Designing a minibinder for a TrmH family RNA methyltransferase

The target is a TrmH family RNA methyltransferase from Bacillota, or possibly one domain of it.

Target sequence: MPDKITSVSNPRIRRLVELRKKAKLRRETGLFVIEGGRLCSDTPEEFISEVYVTEEWMKNAPEKETAGFRNRPYTVVTEEVMAKAADTATPQGILCAARMPSYSFEEMIKKKNPLLLVLEDLQDPGNLGTIFRTAEAAGAAGILMSRATVDLFNPKVVRATMSAVFRMPFVVRDDLCADLAVLRRAGIRSYAAHLGGKRAYDEVPLTSGCALLIGNEGNGLSEKLTEAADEKIIIPMKGGAESLNAAMAAGILLFEAARQRRHA

Starting binder sequence: NKLLEKVEKLKREMEELDEKVEAFMDSVQSILQNYDFSGENEKEIEEKLEKIFVKALDIDDEINKILEDLEYIIRMLKIALRNQ

The two are predicted to dock like this:
Amino acid sequence: MPDKITSVSNPRIRRLVELRKKAKLRRETGLFVIEGGRLCSDTPEEFISEVYVTEEWMKNAPEKETAGFRNRPYTVVTEEVMAKAADTATPQGILCAARMPSYSFEEMIKKKNPLLLVLEDLQDPGNLGTIFRTAEAAGAAGILMSRATVDLFNPKVVRATMSAVFRMPFVVRDDLCADLAVLRRAGIRSYAAHLGGKRAYDEVPLTSGCALLIGNEGNGLSEKLTEAADEKIIIPMKGGAESLNAAMAAGILLFEAARQRRHA
Amino acid sequence: NKLLEKVEKLKREMEELDEKVEAFMDSVQSILQNYDFSGENEKEIEEKLEKIFVKALDIDDEINKILEDLEYIIRMLKIALRNQ
């Protein structure tokens, strides 16, 4: 029988709270917290380290969400403990400590004609989550992110990806300019979405290996990274808008690449 | 540049406060784990210490929200300086 934790001060619960709060602890341990029946049940078993549930959740949650947890170790906690450990105001009654997935930059670029997305300093958790789901849907081989991009394992970002972090390869990089040079030597052409582009996104070939660059929500791509790209491209727009939401821009570019690749 | 330095100082000061709150929580946690509260009045003491721990945890949570906001501001300032 799993022990029941009734005290918020229990060291295991305190560890969960600290993992939720502290990016440094997540990096040091390689662990992060997943909250909710859908997200926890969608997490591959090999990444689950610990499972914490309330009795109410285990009794009353849909069978599709509980089935994977009945035959593995889990810890029961009181509703009060769950409320303090969880990130959301009204938790469903399940938390997992999960191991961070690890992906290889080298393996991404070795894929045949990879579709890559390169994110420079993206800050909004919602945009990042949408981009991960969209990249998976478009068949991207992976996502490169600058170090200054919002922490992917922050609980809000984790929820926004809807478990896509376990299916969409990603790497966090310190020098995207150097990475673009590596991509070029591997035959992967990089395109910067930028108002100075001469060709539209649908006028360039995206069927060969390519990398699509998306910048910061407020500042766009740095000058340095823009100049390091092989070509600047535009998304033609009507009306008075000067820019699109970063996730929308990524979606447009990704699905144009997917369109071209379906007809190739 | 000077604003970035000032905000970084604020962040360091808040980190120091967080460390003190965490040390306090460590001390309370150690008492709760290691002392035998089997006496009648001692169960009330245990409950009060647990409430104190929960209050400290709530304070730590607010400190970490402030740290997240300061870190966001630092990132915005660094990104802006990059593009000048």

Every structure and binding outcome here comes from computation rather than experiment.

Trial 1. We swap D to E at position 61, in the binder's second helix, and the prediction is essentially no change in affinity. Both acids form a salt bridge with target R20 and rest against target K21. Those long, flexible partners can probably accommodate the extra carbon. The starting design remains the running best.

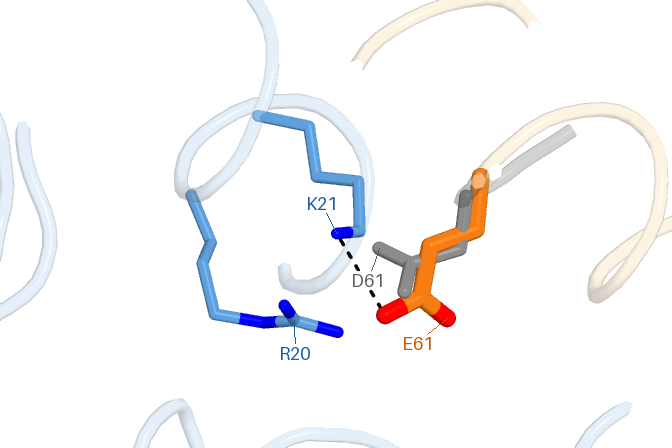
D to E at position 61 beside target R20 and K21, with the old side chain gray, the new one orange and target residues blue. The close-ups each come from a single predicted structure, whose polar contacts are dashed; a bond that most other predictions lack is treated as absent in the text.

Trial 2. Swapping E to I at position 22, A to V at position 80 and R to E at position 82 is predicted to make the binder less potent. In the first helix, I22 loses the salt bridge to target K22. In the second, V80 gives up a faint contact with target N219, and E82 replaces salt bridges to target E120 and D121 with a negative charge near D121. The charge changes are plausible causes, though none is isolated. We keep none of the swaps.

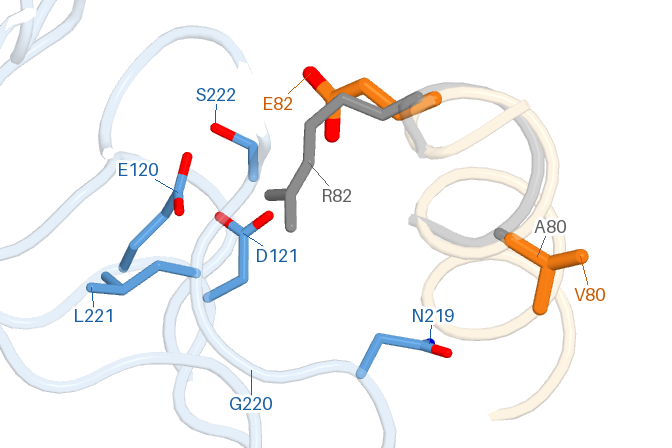
R to E at position 82 and A to V at position 80, near target E120, D121, N219 and S222.

Trial 3. With E to Y at position 22 and L to H at position 32, modelled binding underperforms the running best. Y22 lies against target R14, E18 and K22 but cannot keep the salt bridge to K22. H32 adds a hydrogen bond to target S9, while binder Q33 loses its packing with target P11. The new contacts apparently fail to repay the losses, and we drop both swaps.

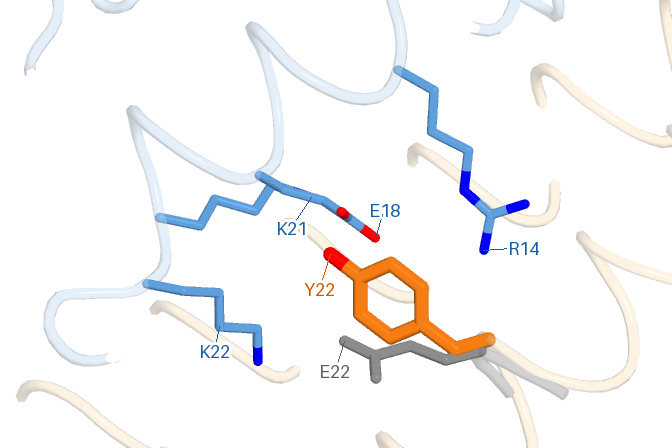
E to Y at position 22, beside target R14, E18 and K22.

Trial 4. Swapping K to L at position 6 and K to H at position 11 produces tighter predicted binding. Neither of these first-helix positions holds a lasting contact with the target, before or after, so the contacts do not explain the gain. A less positive binder might suit the target's many basic interface residues, but that is conjecture. Both swaps enter the running best.

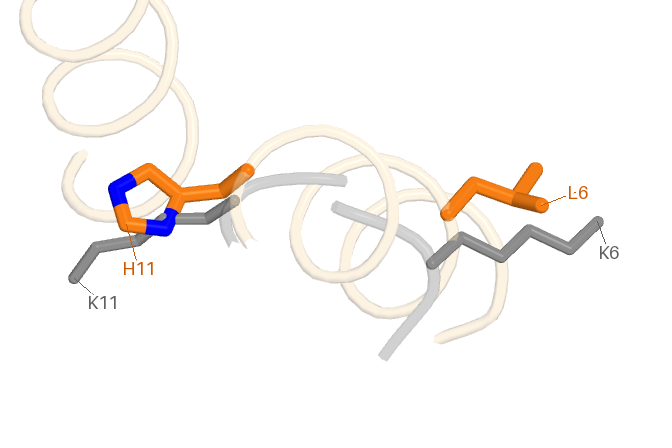
K to L at position 6 and K to H at position 11, with no target residue near enough to draw.

Trial 5. Next comes R to Y at position 75, and its computed consequence for complex formation is a large loss. The arginine, in the second helix, hydrogen bonds to target Q123. Tyrosine bonds to target N216 instead and lies against D121 and Q123, both of which binder I79 stops packing against. The ring may be crowding out its neighbor, so touching more residues need not help. R75 stays.

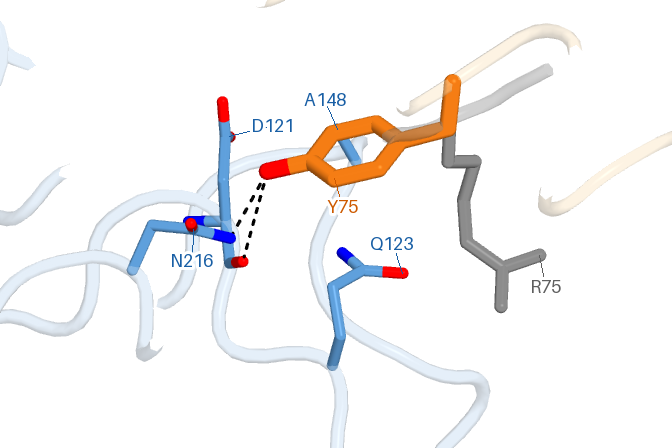
R to Y at position 75, among target D121, Q123, A148 and N216.

Trial 6. The variant with A to K at position 80 shows a predicted loss in affinity. Alanine and lysine both merely graze target N219, so the contacts offer no clear explanation. The longer, charged side chain finds no new partner, and we keep alanine.

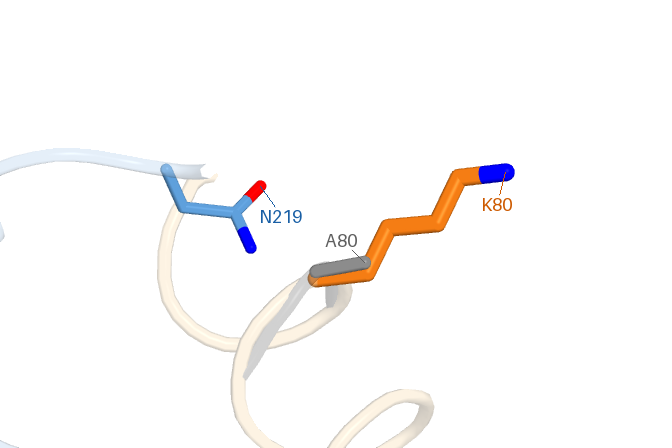
A to K at position 80, near target N219.

Trial 7. Swapping E to D at position 22, K to Q at position 55 and L to I at position 77 is expected to make the binder more potent. D22 keeps the backbone hydrogen bond with target R14 and the salt bridge to K22, and still sits near the like-charged target E18. Q55 and I77 have no lasting target contact. Elsewhere, binder L57 now meets target V17 and K84, and binder N64 meets target K22, suggesting a subtle change in fit. No single swap can take the credit, and all three carry forward.

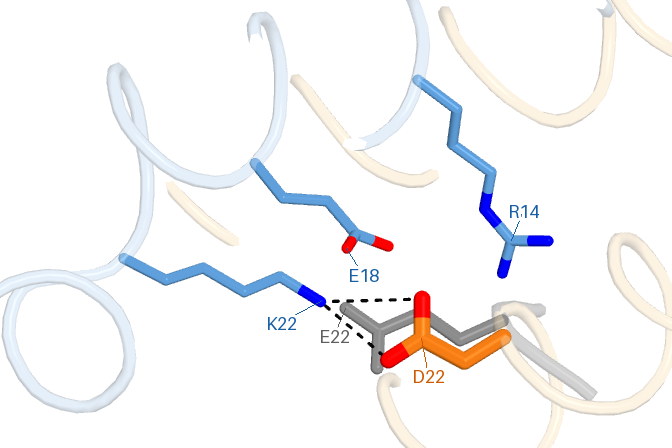
E to D at position 22, with target R14, E18 and K22.

Trial 8. With A to S at position 80, predicted binding falls short of the running best. Serine, like alanine, only brushes target N219. Farther away, binder N64 and M76 lose their packing with target K22 and Q123, and binder E68 loses a hydrogen bond to target N154. Alanine favors a helix more than serine, lysine or valine does, which may be its value here. It stays.

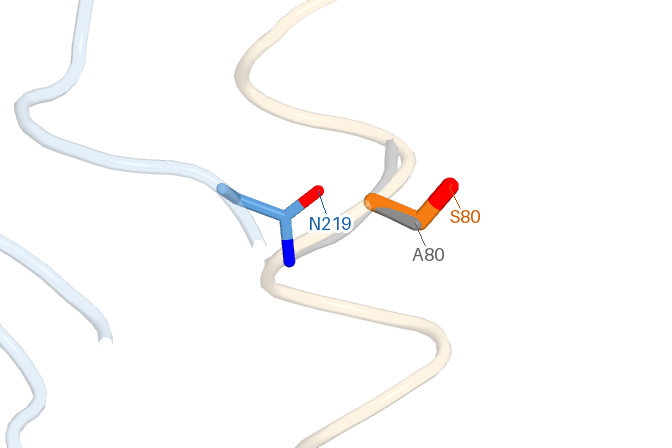
A to S at position 80, near target N219.

Trial 9. Swapping R to Y at position 82 produces much looser modelled binding. Near the end of the second helix, arginine forms salt bridges with target E120 and D121, hydrogen bonds to the backbone of G220 and rests against S222. Tyrosine does none of this and only skims target K224. This acidic patch appears to need a positive partner, so we keep R82.

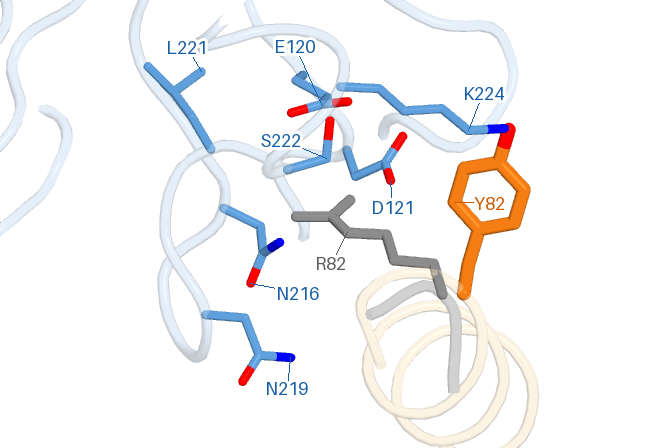
R to Y at position 82, with target E120, D121, S222 and K224.

Trial 10. For I to S at position 79, the predicted effect on complex formation is a loss. Isoleucine fits against target D121, Q123, N216 and N219, a surface that the small serine hardly reaches. Binder N83 gains a hydrogen bond to the backbone of target N219, apparently too little to compensate. Even a polar surface seems to reward a nonpolar side chain that fills the space, and I79 stays.

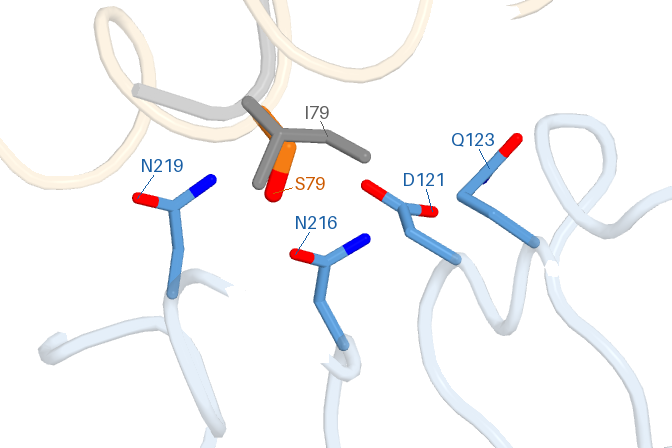
I to S at position 79, facing target D121, Q123, N216 and N219.

Trial 11. The variant with D to E at position 22 shows about the same computed affinity. Both acids make the same contacts with target R14 and K22, although binder Y72 and M76 ease away from target Q123. Because this reverses one swap from trial 7, that earlier gain probably owes more to position 55, position 77 or both. The running best keeps D22.

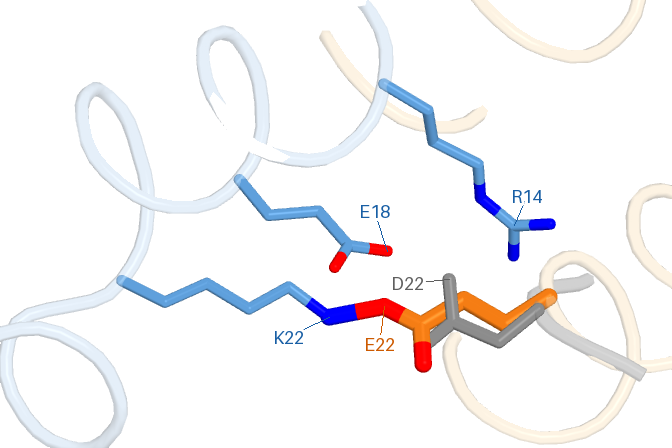
D to E at position 22, with target R14, E18 and K22.

Trial 12. Swapping V to W at position 54 and R to K at position 82 is predicted to leave the binder far less potent. W54 keeps contact with target V8 and reaches target E80 and K84, but nearby binder E50 loses hydrogen bonds to target S7 and S9. K82 retains the salt bridges to target E120 and D121, yet loses G220 and S222. Either tryptophan's bulk or the absence of arginine's broad, hydrogen-bonding tip could be responsible. We keep neither swap.

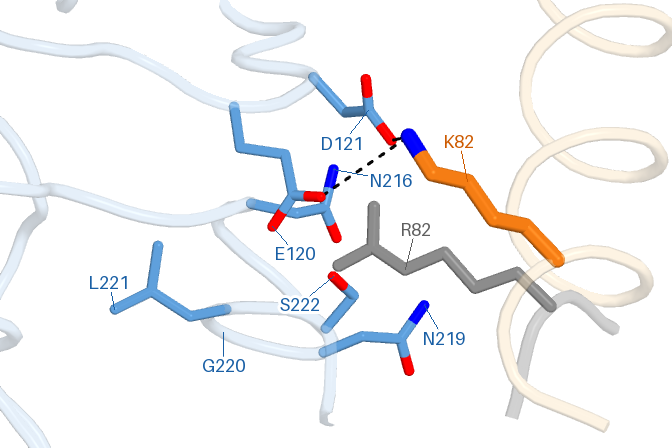
R to K at position 82, beside target E120, D121, G220 and S222.

Trial 13. With L to S at position 57, modelled binding outperforms the running best. Leucine, in the second helix, leans on target V17 and K84. Serine instead hydrogen bonds to K84, and binder D61 gains a salt bridge to that same lysine, though some contacts elsewhere lapse. A small polar residue may leave the lysine room to reach its partners. This becomes the running best.

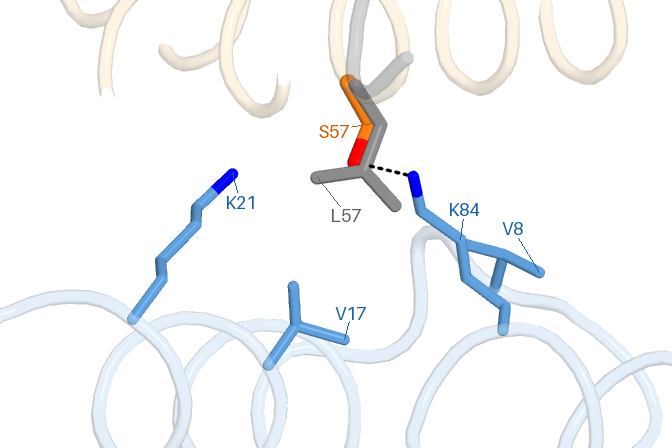
L to S at position 57, near target V17 and K84.

Trial 14. Swapping S to F at position 57 and D to Y at position 58 produces far looser predicted binding. F57 presses against target V8, V17 and K84, but that lysine loses both the serine's hydrogen bond and the aspartate's salt bridge. Binder E50 also loses its bonds to the backbone of target V8 and S9. The two rings seem a poor trade for polar partners, though we cannot divide the blame. Both are dropped.

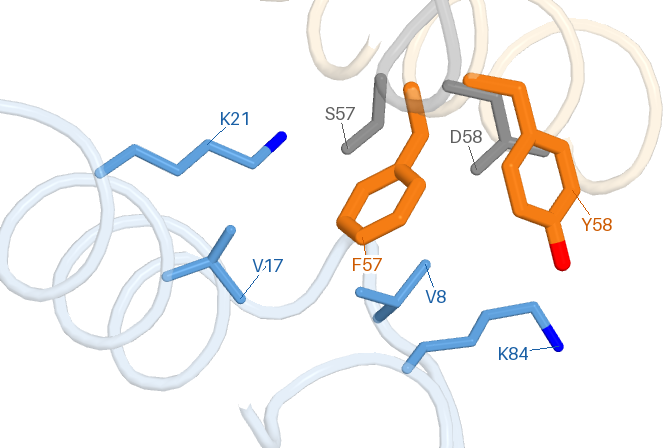
S to F at position 57 and D to Y at position 58, near target V8, V17 and K84.

Trial 15. For D to L at position 18, D to E at position 22 and E to D at position 50, the computed consequence for binding is a large loss. L18 forfeits a salt bridge to target K22. The shorter D50 hydrogen bonds to target S7 and S9 but no longer holds the backbone of V8 and S9. The swap at position 22 is neutral alone in trial 11, so suspicion falls on the other two. None is kept.

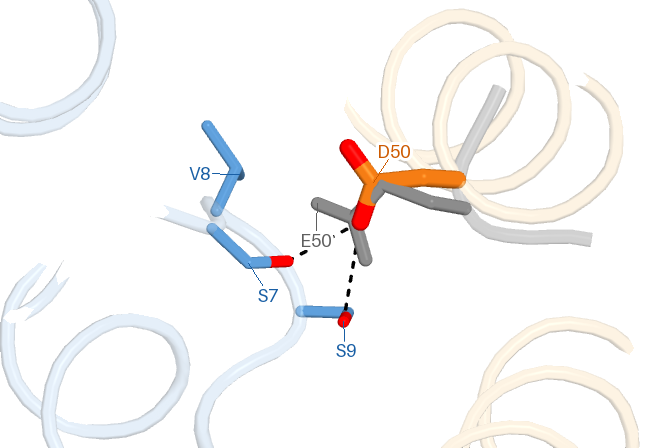
E to D at position 50, beside target S7, V8 and S9.

The overall best is the design from trial 13, carrying L6, H11, D22, Q55, S57 and I77. It is predicted to bind far better than the start, and its interface is modelled with confidence.

Final binder sequence: NKLLELVEKLHREMEELDEKVDAFMDSVQSILQNYDFSGENEKEIEEKLEKIFVQASDIDDEINKILEDLEYIIRMIKIALRNQ

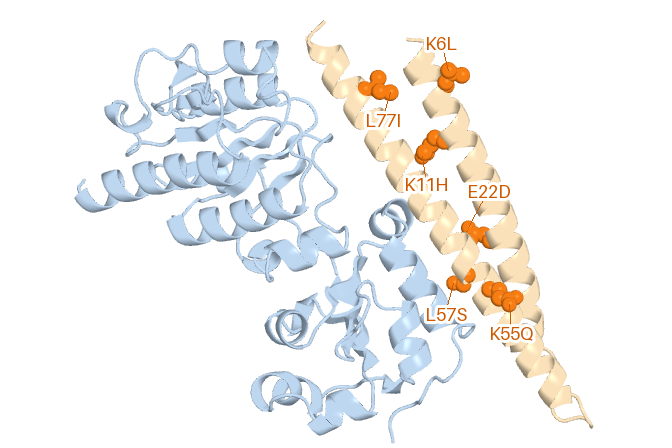
The final complex, with the target pale blue, the binder pale orange and side chains that differ from the start as orange spheres.

The predictions favor a binder that answers the target's basic residues with acids: D18, D or E at 22, and D60 for target K22; D26 for target R14; and D58, D60 and D61 around target R20, K21 and K84. Binder position 57 does best small and polar. At the target's S7 to S9 loop, binder Q29 and E50 supply hydrogen bonds, while F53 and V54 provide nonpolar packing.

At the other end, the predictions favor binder R75 for target Q123, a space-filling I79, alanine at 80, and R82 for target E120 and D121. They argue against trading salt bridges or hydrogen bonds for aromatic bulk, against shrinking I79 and, less certainly, against shortening E50 or using lysine in place of R82.